# Reading a nanobody interface on the toxin RelE

The nanobody in this tutorial covers a largely helical surface of the addiction module toxin RelE from Alphaproteobacteria, where hydrophobic side chains lie among charged ones. All structures here are computed, as is every judgment of whether a change strengthens, weakens or preserves binding.

Target sequence: MTFAVVYAKEAADDIDAAFNWLGGRVPAAALDLLRAIDRAESHLRRNPEIYRIVRRGRVADIRRMNLRPFRYQLYFQVFESEVIVIACLHASRSPREHRRILSGRN

Starting nanobody: EVQLVESGGGLVQPGRSLTLSCAASGFTFSSAVMGWYRQAPGKQRELVAAIGTGGADYADSVKGRFTISRDNAKNSIYLQMNSLRPEDTALYYCAALVRLRGTRTLYWGQGTQVTVSS

Backbone model:
């Protein structure tokens, strides 16, 4: 079984901001970030439910995966035939800030 | 259609220089982040150098020996490789991070072989 991976607007905006920041300052990291995202999407297409639930959501539970070797985390929800990525947040933000952001996107 | 075409590879003696070129088409070149990767037999593909709108970065193993540059008029990037060593032997790939229709994709060229042999 494979899942379609879809980005909510806010998650796409998070990713745009990450690429814009890196591309202007550390272009090598911007190239490597896209490679990390491609690997993450491949894993989500095949086995999204191996990533543990980190928060209950109104529509569905929210799971998290790390974008190694970066300090970004993808937050996503799993549905029958698709995975919806709802956030891409840097780990330097506090866990409280992550929870606040996710509450506004749930 | 995005295309990246590398050229300039070859067989050279240690201590010599080579310049690689990558001609790009099918996207807005001046705003793209581009770079060079290399892959030696049995090894993972690794970043060598990258260039963006704000400057360039290098892998530690090539700092001071390699220089990446960009010519927006020719839609091309270059890799000047000086003081070549046998460990620089690899297939060298041009890469471009391109945003088309809201989607970011990493495009690769076919590669150009560099062999440094005494």
């Amino acid at each position: 079984m494979t899942f379609a991976v879809v980005y909510a607007k806010e998650a796409a905006d998070d990713i745009d901001a990450a690429f814009n920041w890196l591309g202007g300052r550390v272009p090598a990291a911007a190239l490597d970030l896209l490679r990390a995202i491609d690997r993450a999407e491949s894993h989500l297409r095949r086995n999204p439910e191996i990533y543990r639930i980190v928060r209950r959501g109104r529509v569905a539970d929210i799971r998290r995966m790390n974008l190694r070797p970066f300090r970004y985390q993808l937050y996503f929800q799993v549905f029958e035939s698709e995975v919806i990525v709802i956030a891409c947040l840097h780990a330097s933000r506090s866990p409280r800030e992550h929870r606040r952001i996710l509450s506004g996107r749930n | 259609e995005v295309q990246l075409v590398e050229s300039g590879g070859g067989l050279v003696q240690p201590g010599r220089s080579l310049t690689l070129s990558c001609a790009a088409s099918g996207f807005t070149f001046s705003s793209a982040v581009m770079g060079w990767y290399r892959q030696a037999p049995g090894k993972q593909r690794e970043l060598v150098a990258a260039i963006g709108t704000g400057g360039a970065d290098y892998a530690d193993s090539v700092k001071g020996r390699f220089t990446i540059s960009r010519d927006n008029a020719k839609n091309s990037i270059y890799l000047q490789m000086n003081s070549l060593r046998p460990e620089d032997t690899a297939l060298y790939y041009c890469a471009a991070l391109v945003r088309l229709r809201g989607t970011r994709t990493l495009y690769w060229g076919q590669g150009t072989q560099v062999t440094v042999s005494s």

Numbering runs sequentially along each chain, without an antibody scheme. Each mutant is built on the best design so far, called the reference, and compared with it. Substitutions are always in the binder, whose variable loops are CDR1, CDR2 and CDR3.

## R104S

In CDR3, R104 lies against target D16, F19 and L34, forming a salt bridge with D16. Verdict on serine here?

Result: Predicted to be strongly detrimental. No reliable binding pose emerges. Serine probably lacks the reach and positive charge that suit this patch.

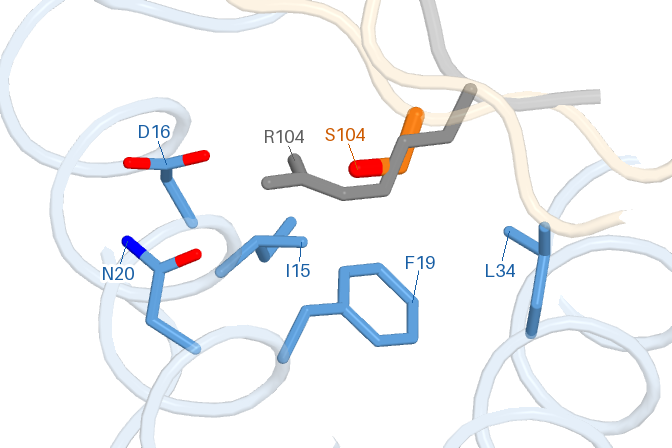
R104S near target D16, F19 and L34, with the old side chain gray, the new one orange and target residues blue. Throughout, dashed lines are the polar contacts of just the one model drawn; only those that persist from model to model count as bonds in the text.

## G52N/T105V

G52 in CDR2 grazes target G23 and P27, while T105 in CDR3 grazes target L34. What's the verdict on this pair?

Result: Unfavourable, with much weaker predicted binding. The complex becomes uncertain. Asparagine may crowd the target, though either substitution could be responsible.

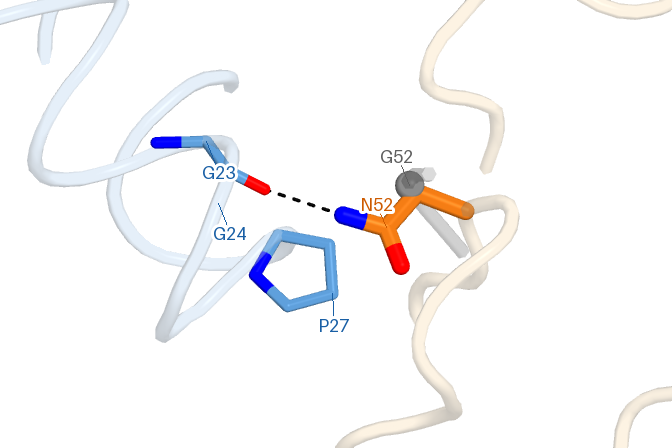
G52N beside target G23, G24 and P27.

## G54S/D57S/L97Y

In CDR2, G54 brushes target G24, and D57 rests on target V26, P27 and A28, hydrogen-bonding to A28's backbone. L97 in CDR3 meets target F19, A30, L31 and L34. Which word describes the expected effect on binding?

Result: Decline. The mutant cannot be placed with confidence. Tyrosine may be too bulky for the hydrophobic patch, but its effect is not isolated.

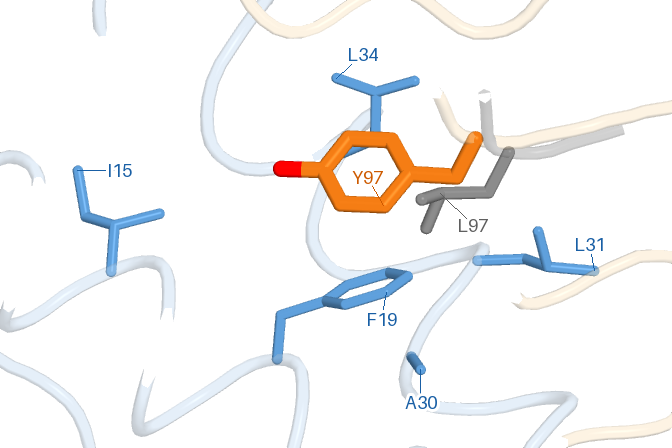
L97Y among target F19, A30, L31 and L34.

## G55S/T103R

G55 in CDR2 skims target P27, and T103 in CDR3 has no lasting target contact. Would you keep this mutant or drop it?

Result: Keep it; predicted binding improves greatly, making this the reference. S55 hydrogen-bonds to the backbone of target G24 and R25. R103 finds no steady partner, and binder L106 leaves target L34 and R35. The new bonds may help, but neither substitution can take sole credit.

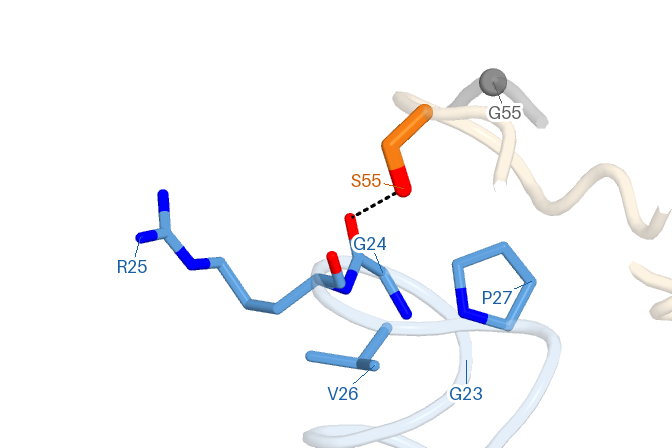
G55S beside target G24, R25 and P27.

## G52H

Binder G52 only just reaches target G23 and P27. How does a histidine here compare with the reference?

Result: It is predicted to underperform by a wide margin. H52 contacts both residues and hydrogen-bonds to G23's backbone, while binder L106 regains target L34. However, binder S55 loses both backbone bonds and binder V33 leaves target G23. The ring seems to win its contacts by displacing its neighbours.

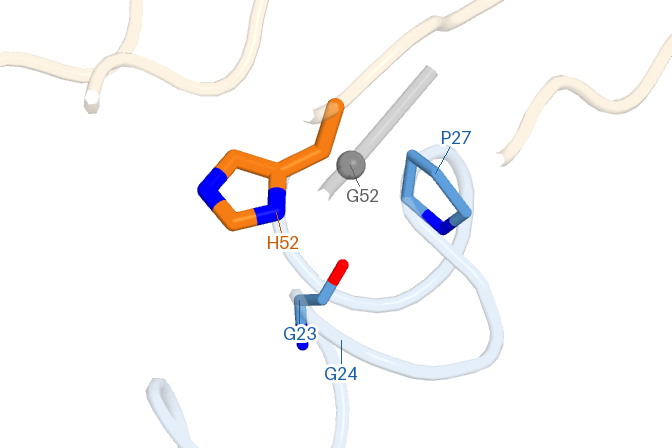
G52H next to target G23, G24 and P27.

## S55G/R101S

Binder S55 bonds to the backbone of target G24 and R25, while R101 in CDR3 has no steady target partner. Verdict on replacing both?

Result: Detrimental, by prediction. G55 merely grazes target P27, and S101 stays unengaged. Losing the serine hydroxyl is a plausible cause, though R101S may contribute.

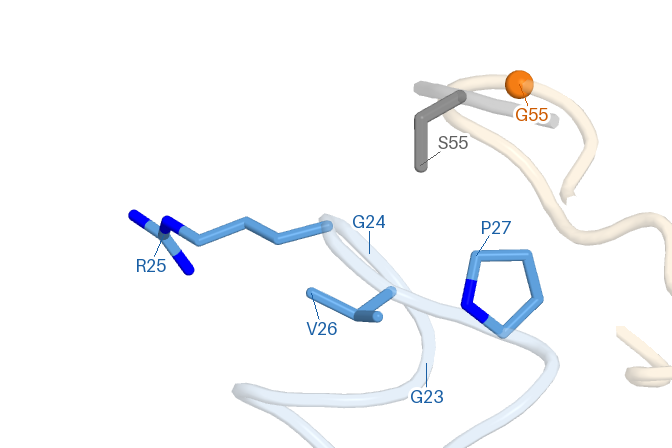
S55G near target G24, R25 and P27.

## A50V/G52V

In CDR2, A50 sits against target P27 and A28, and G52 brushes target G23 and P27. What's the verdict on two valines?

Result: Unfavourable, with far weaker modelled binding. No dependable pose is found, perhaps because branched side chains need more room than target P27 leaves.

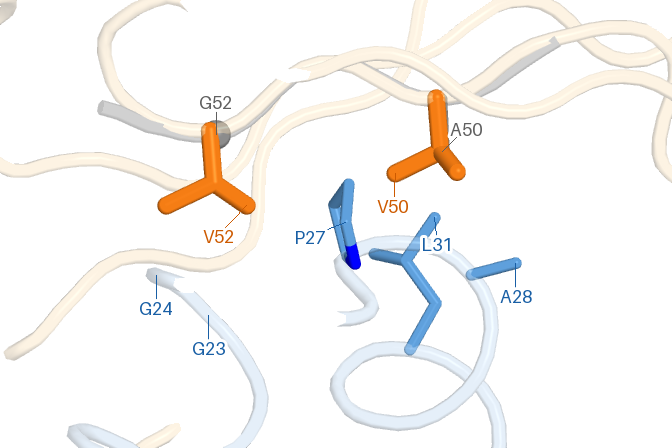
A50V/G52V laid onto the earlier design's pose, near target G23, P27 and A28.

## A50D

Binder A50 offers just a methyl group to target P27 and A28. What should aspartate do to binding?

Result: Decline, and a steep one in the prediction. The pose is unresolved. Burying a larger, charged group against nonpolar residues is probably costly.

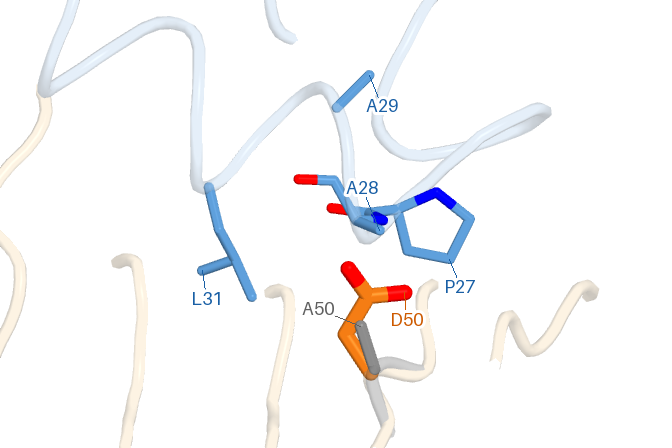
A50D overlaid on the earlier design's pose, beside target P27, A28 and L31.

## V33Q/D57I/R104F

V33 in CDR1 touches target G23, P27, A30 and L31. Binder D57 contacts target V26 through A28, and binder R104 pairs with target D16 while leaning on F19. Keep or drop?

Result: Drop it; predicted binding suffers badly. No convincing complex forms. Added polarity at 33 or lost charge at 104 could be responsible, but the three effects cannot be separated.

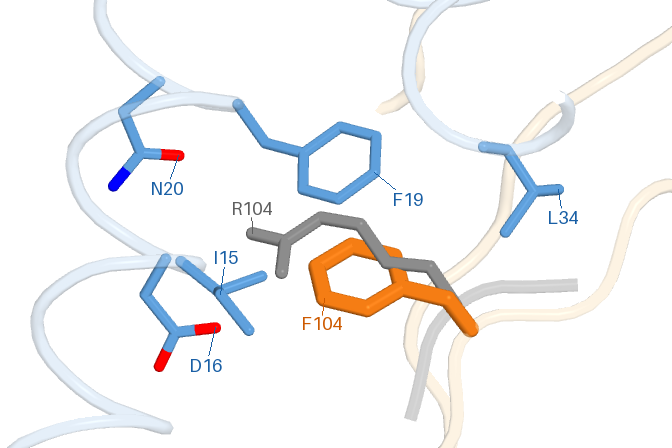
R104F laid onto the earlier design's pose, near target D16, F19 and L34.

## R99D

R99 in CDR3 forms a salt bridge with target D16. How does the mutant with the opposite charge compare?

Result: It is expected to underperform the reference. D99 has no stable target contact, probably because D16 repels it. Binder Y37 and R104 gain contacts, but S55 loses its backbone bonds and V33 leaves target G23.

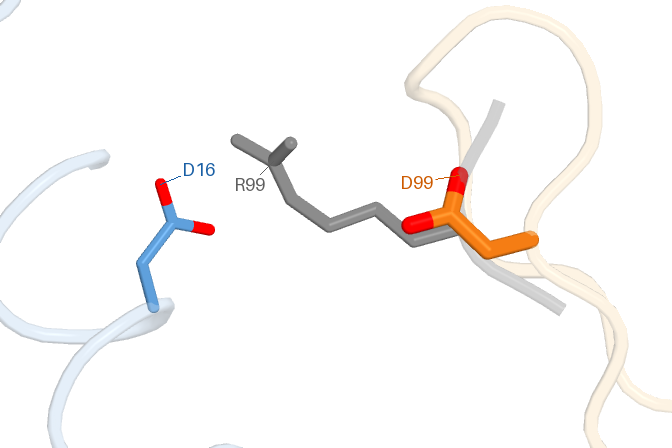
R99D with target D16.

## S55N/D57L/R104H

Binder S55 and D57 hydrogen-bond to the target backbone at G24, R25 and A28, while binder R104 engages target D16 and F19. Verdict on changing all three?

Result: Computed to be highly detrimental. The binder has no trustworthy placement. Several polar contacts may be disrupted together, so no single substitution takes the blame.

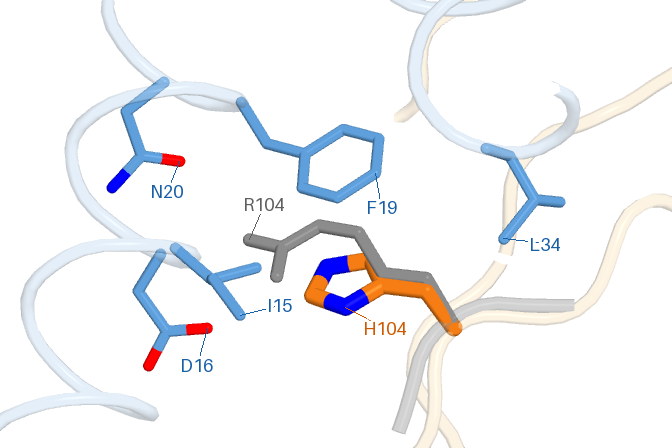
R104H overlaid on the earlier design's pose, near target D16, F19 and L34.

## A50L

Binder A50 nestles against target P27 and A28. What's the verdict on a larger hydrophobic residue?

Result: Unfavourable, with much weaker predicted binding. L50 keeps both contacts and adds target L31, but binder V33, L47 and D57 lose target L31, A28 and V26, respectively. Leucine probably wedges the surfaces apart.

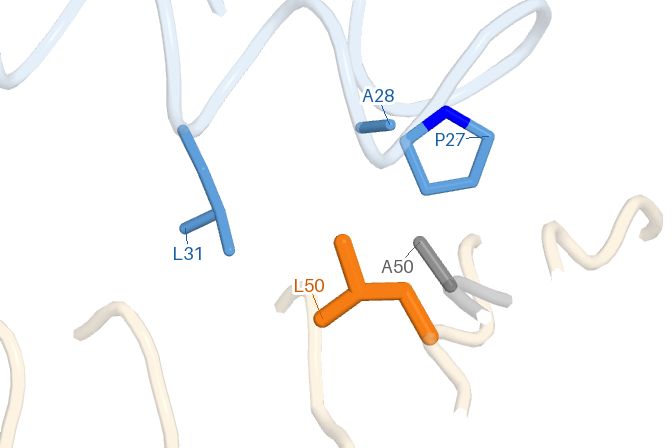
A50L against target P27, A28 and L31.

## A50L/G54D/R99Q

Binder A50 touches target P27 and A28, G54 skims target G24, and R99 pairs with target D16. What verdict sums up the consequence?

Result: Decline, predicted to be large. L50 again adds target L31 as neighbouring contacts disappear, and Q99 scarcely reaches D16. New hydrogen bonds, from D54's backbone to G24's and from binder R104 to target N20, apparently cannot compensate.

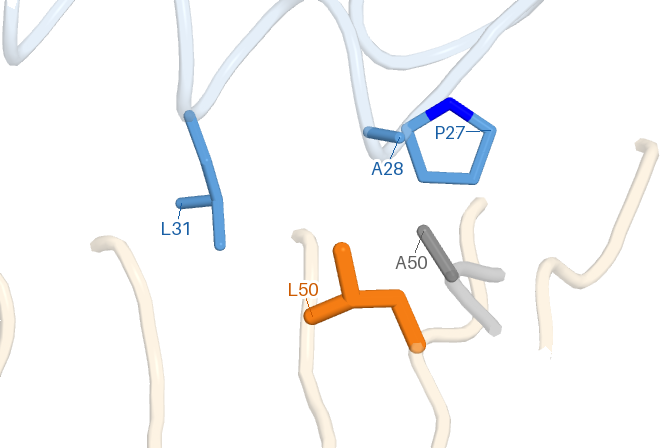
A50L with target P27, A28 and L31.

## L97P

In the reference, binder L97 lies against target F19, A30 and L34. Would you keep a proline here or drop it?

Result: Keep it; modelled binding improves greatly, and this becomes the reference. P97 retains only F19. Binder V33 also reaches F19, while framework Y37 hydrogen-bonds to target D32 and the backbone of framework R45 to target R35. Binder S55 loses its backbone bonds, and R104 packs less closely on target D16. Proline's compact, rigid ring may reshape the base of CDR3 and let the framework settle closer.

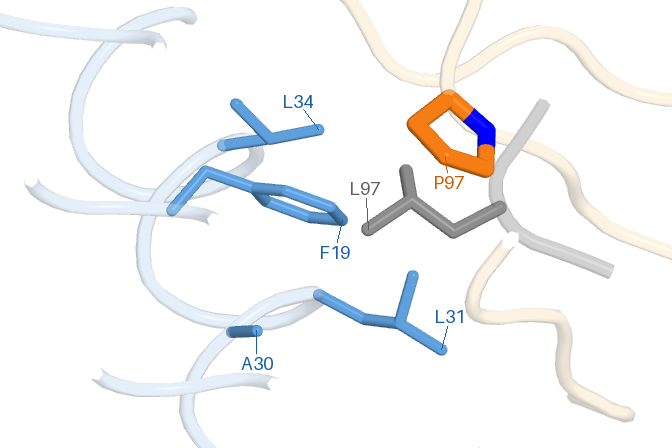
L97P near target F19, A30, L31 and L34.

## D57G/R101G/R104K

Binder D57 touches target V26 and bonds to target A28's backbone. Binder R101 now lies near the target's own R45, another positive charge. Binder R104 bridges to target D16 and contacts F19 and L34. How does this mutant compare?

Result: It is predicted to outperform the reference, and replaces it. Neither glycine holds the target, while K104 lies against D16, F19 and L34. Binder P97 gains target L31, and R99 adds target A12 and a salt bridge with D13. Relieving repulsion while keeping a positive charge at 104 may explain the gain, though no substitution is tested alone.

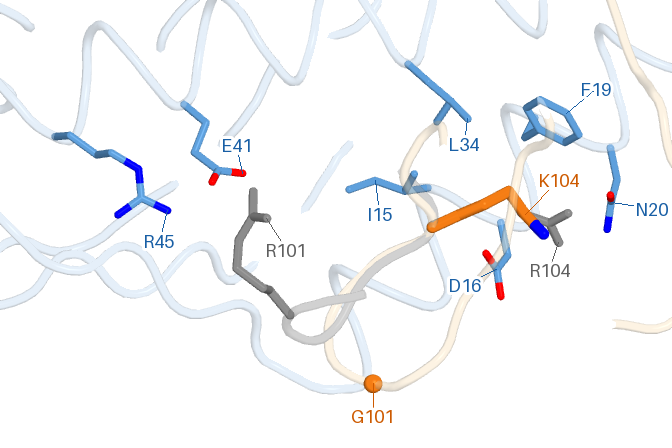
R104K and R101G with target D16, F19, L34 and R45.

## A50R/R103H

Binder A50 still meets target P27 and A28. Binder R103 now stretches across target Y7, A12, I15 and I37, forming salt bridges with D38 and E41. Verdict on this pair?

Result: Strongly detrimental in the prediction. No reliable pose remains. Arginine probably overfills position 50, and histidine may be too short and weakly charged to sustain the bridges. Either could suffice.

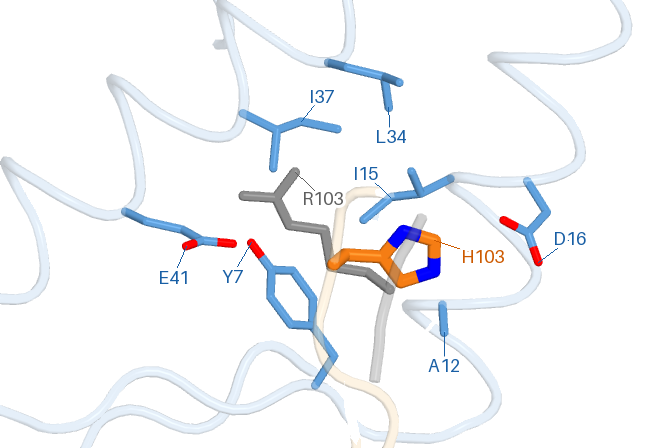
R103H among target Y7, A12, I15, I37 and E41.

## P97F/T105G

Binder P97 rests on target F19 and L31, and T105 lightly touches target L34. What's the verdict on these substitutions?

Result: Unfavourable, with far weaker binding expected. The bound arrangement is uncertain. Phenylalanine may crowd the patch, or losing proline and adding glycine may loosen CDR3.

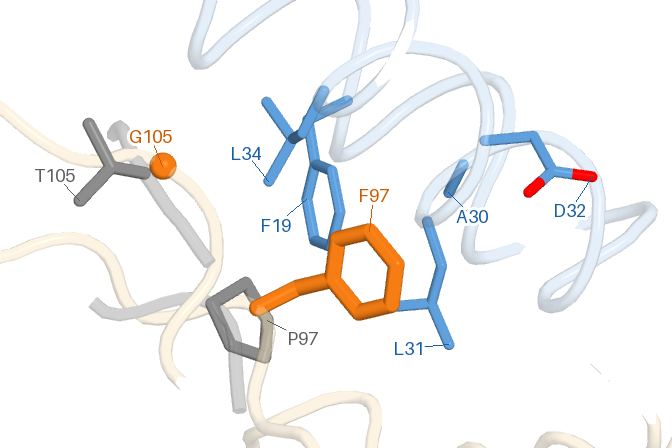
P97F/T105G laid onto the earlier design's pose, near target F19, L31 and L34.

## What this target wants from a binder

The best design carries G55S/D57G/L97P/R101G/T103R/R104K. It is predicted to bind far better than the starting nanobody, with a confidently modelled interface.

Final sequence: EVQLVESGGGLVQPGRSLTLSCAASGFTFSSAVMGWYRQAPGKQRELVAAIGTGSAGYADSVKGRFTISRDNAKNSIYLQMNSLRPEDTALYYCAAPVRLGGRKTLYWGQGTQVTVSS

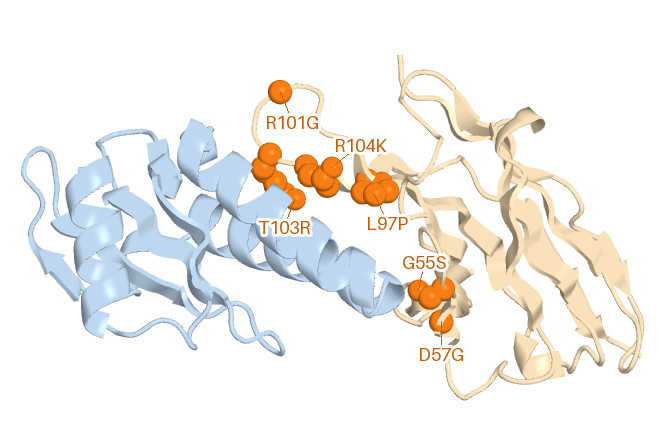
The final complex, with the target pale blue, the binder pale orange and side chains that differ from the start as orange spheres.

The predictions favour long, positive CDR3 side chains facing the target's acidic residues. Binder R99 pairs with target D13 and D16, R103 pairs with target D38 and E41, and lysine or arginine at 104 spans target D16, F19 and L34. Placement appears to matter, since a positive charge at 101 can end up beside target R45.

Over target F19, P27, A28 and L31, they favour compact residues: binder V33, A50 and P97, with glycine nearby at 52. Binder L47 adds a contact with target A28, while binder Y37, R45, L106 and W108 gather around target R35. Serine at 55 and glycine at 57 are carried forward, though their individual value is unresolved.

The predictions argue against enlarging binder positions 50 or 52 and against removing the positive charge at 99 or 104. Aromatic residues at 97 also look unpromising, although they appear only alongside other substitutions. On this surface, a new contact is best weighed against what the neighbouring residues lose.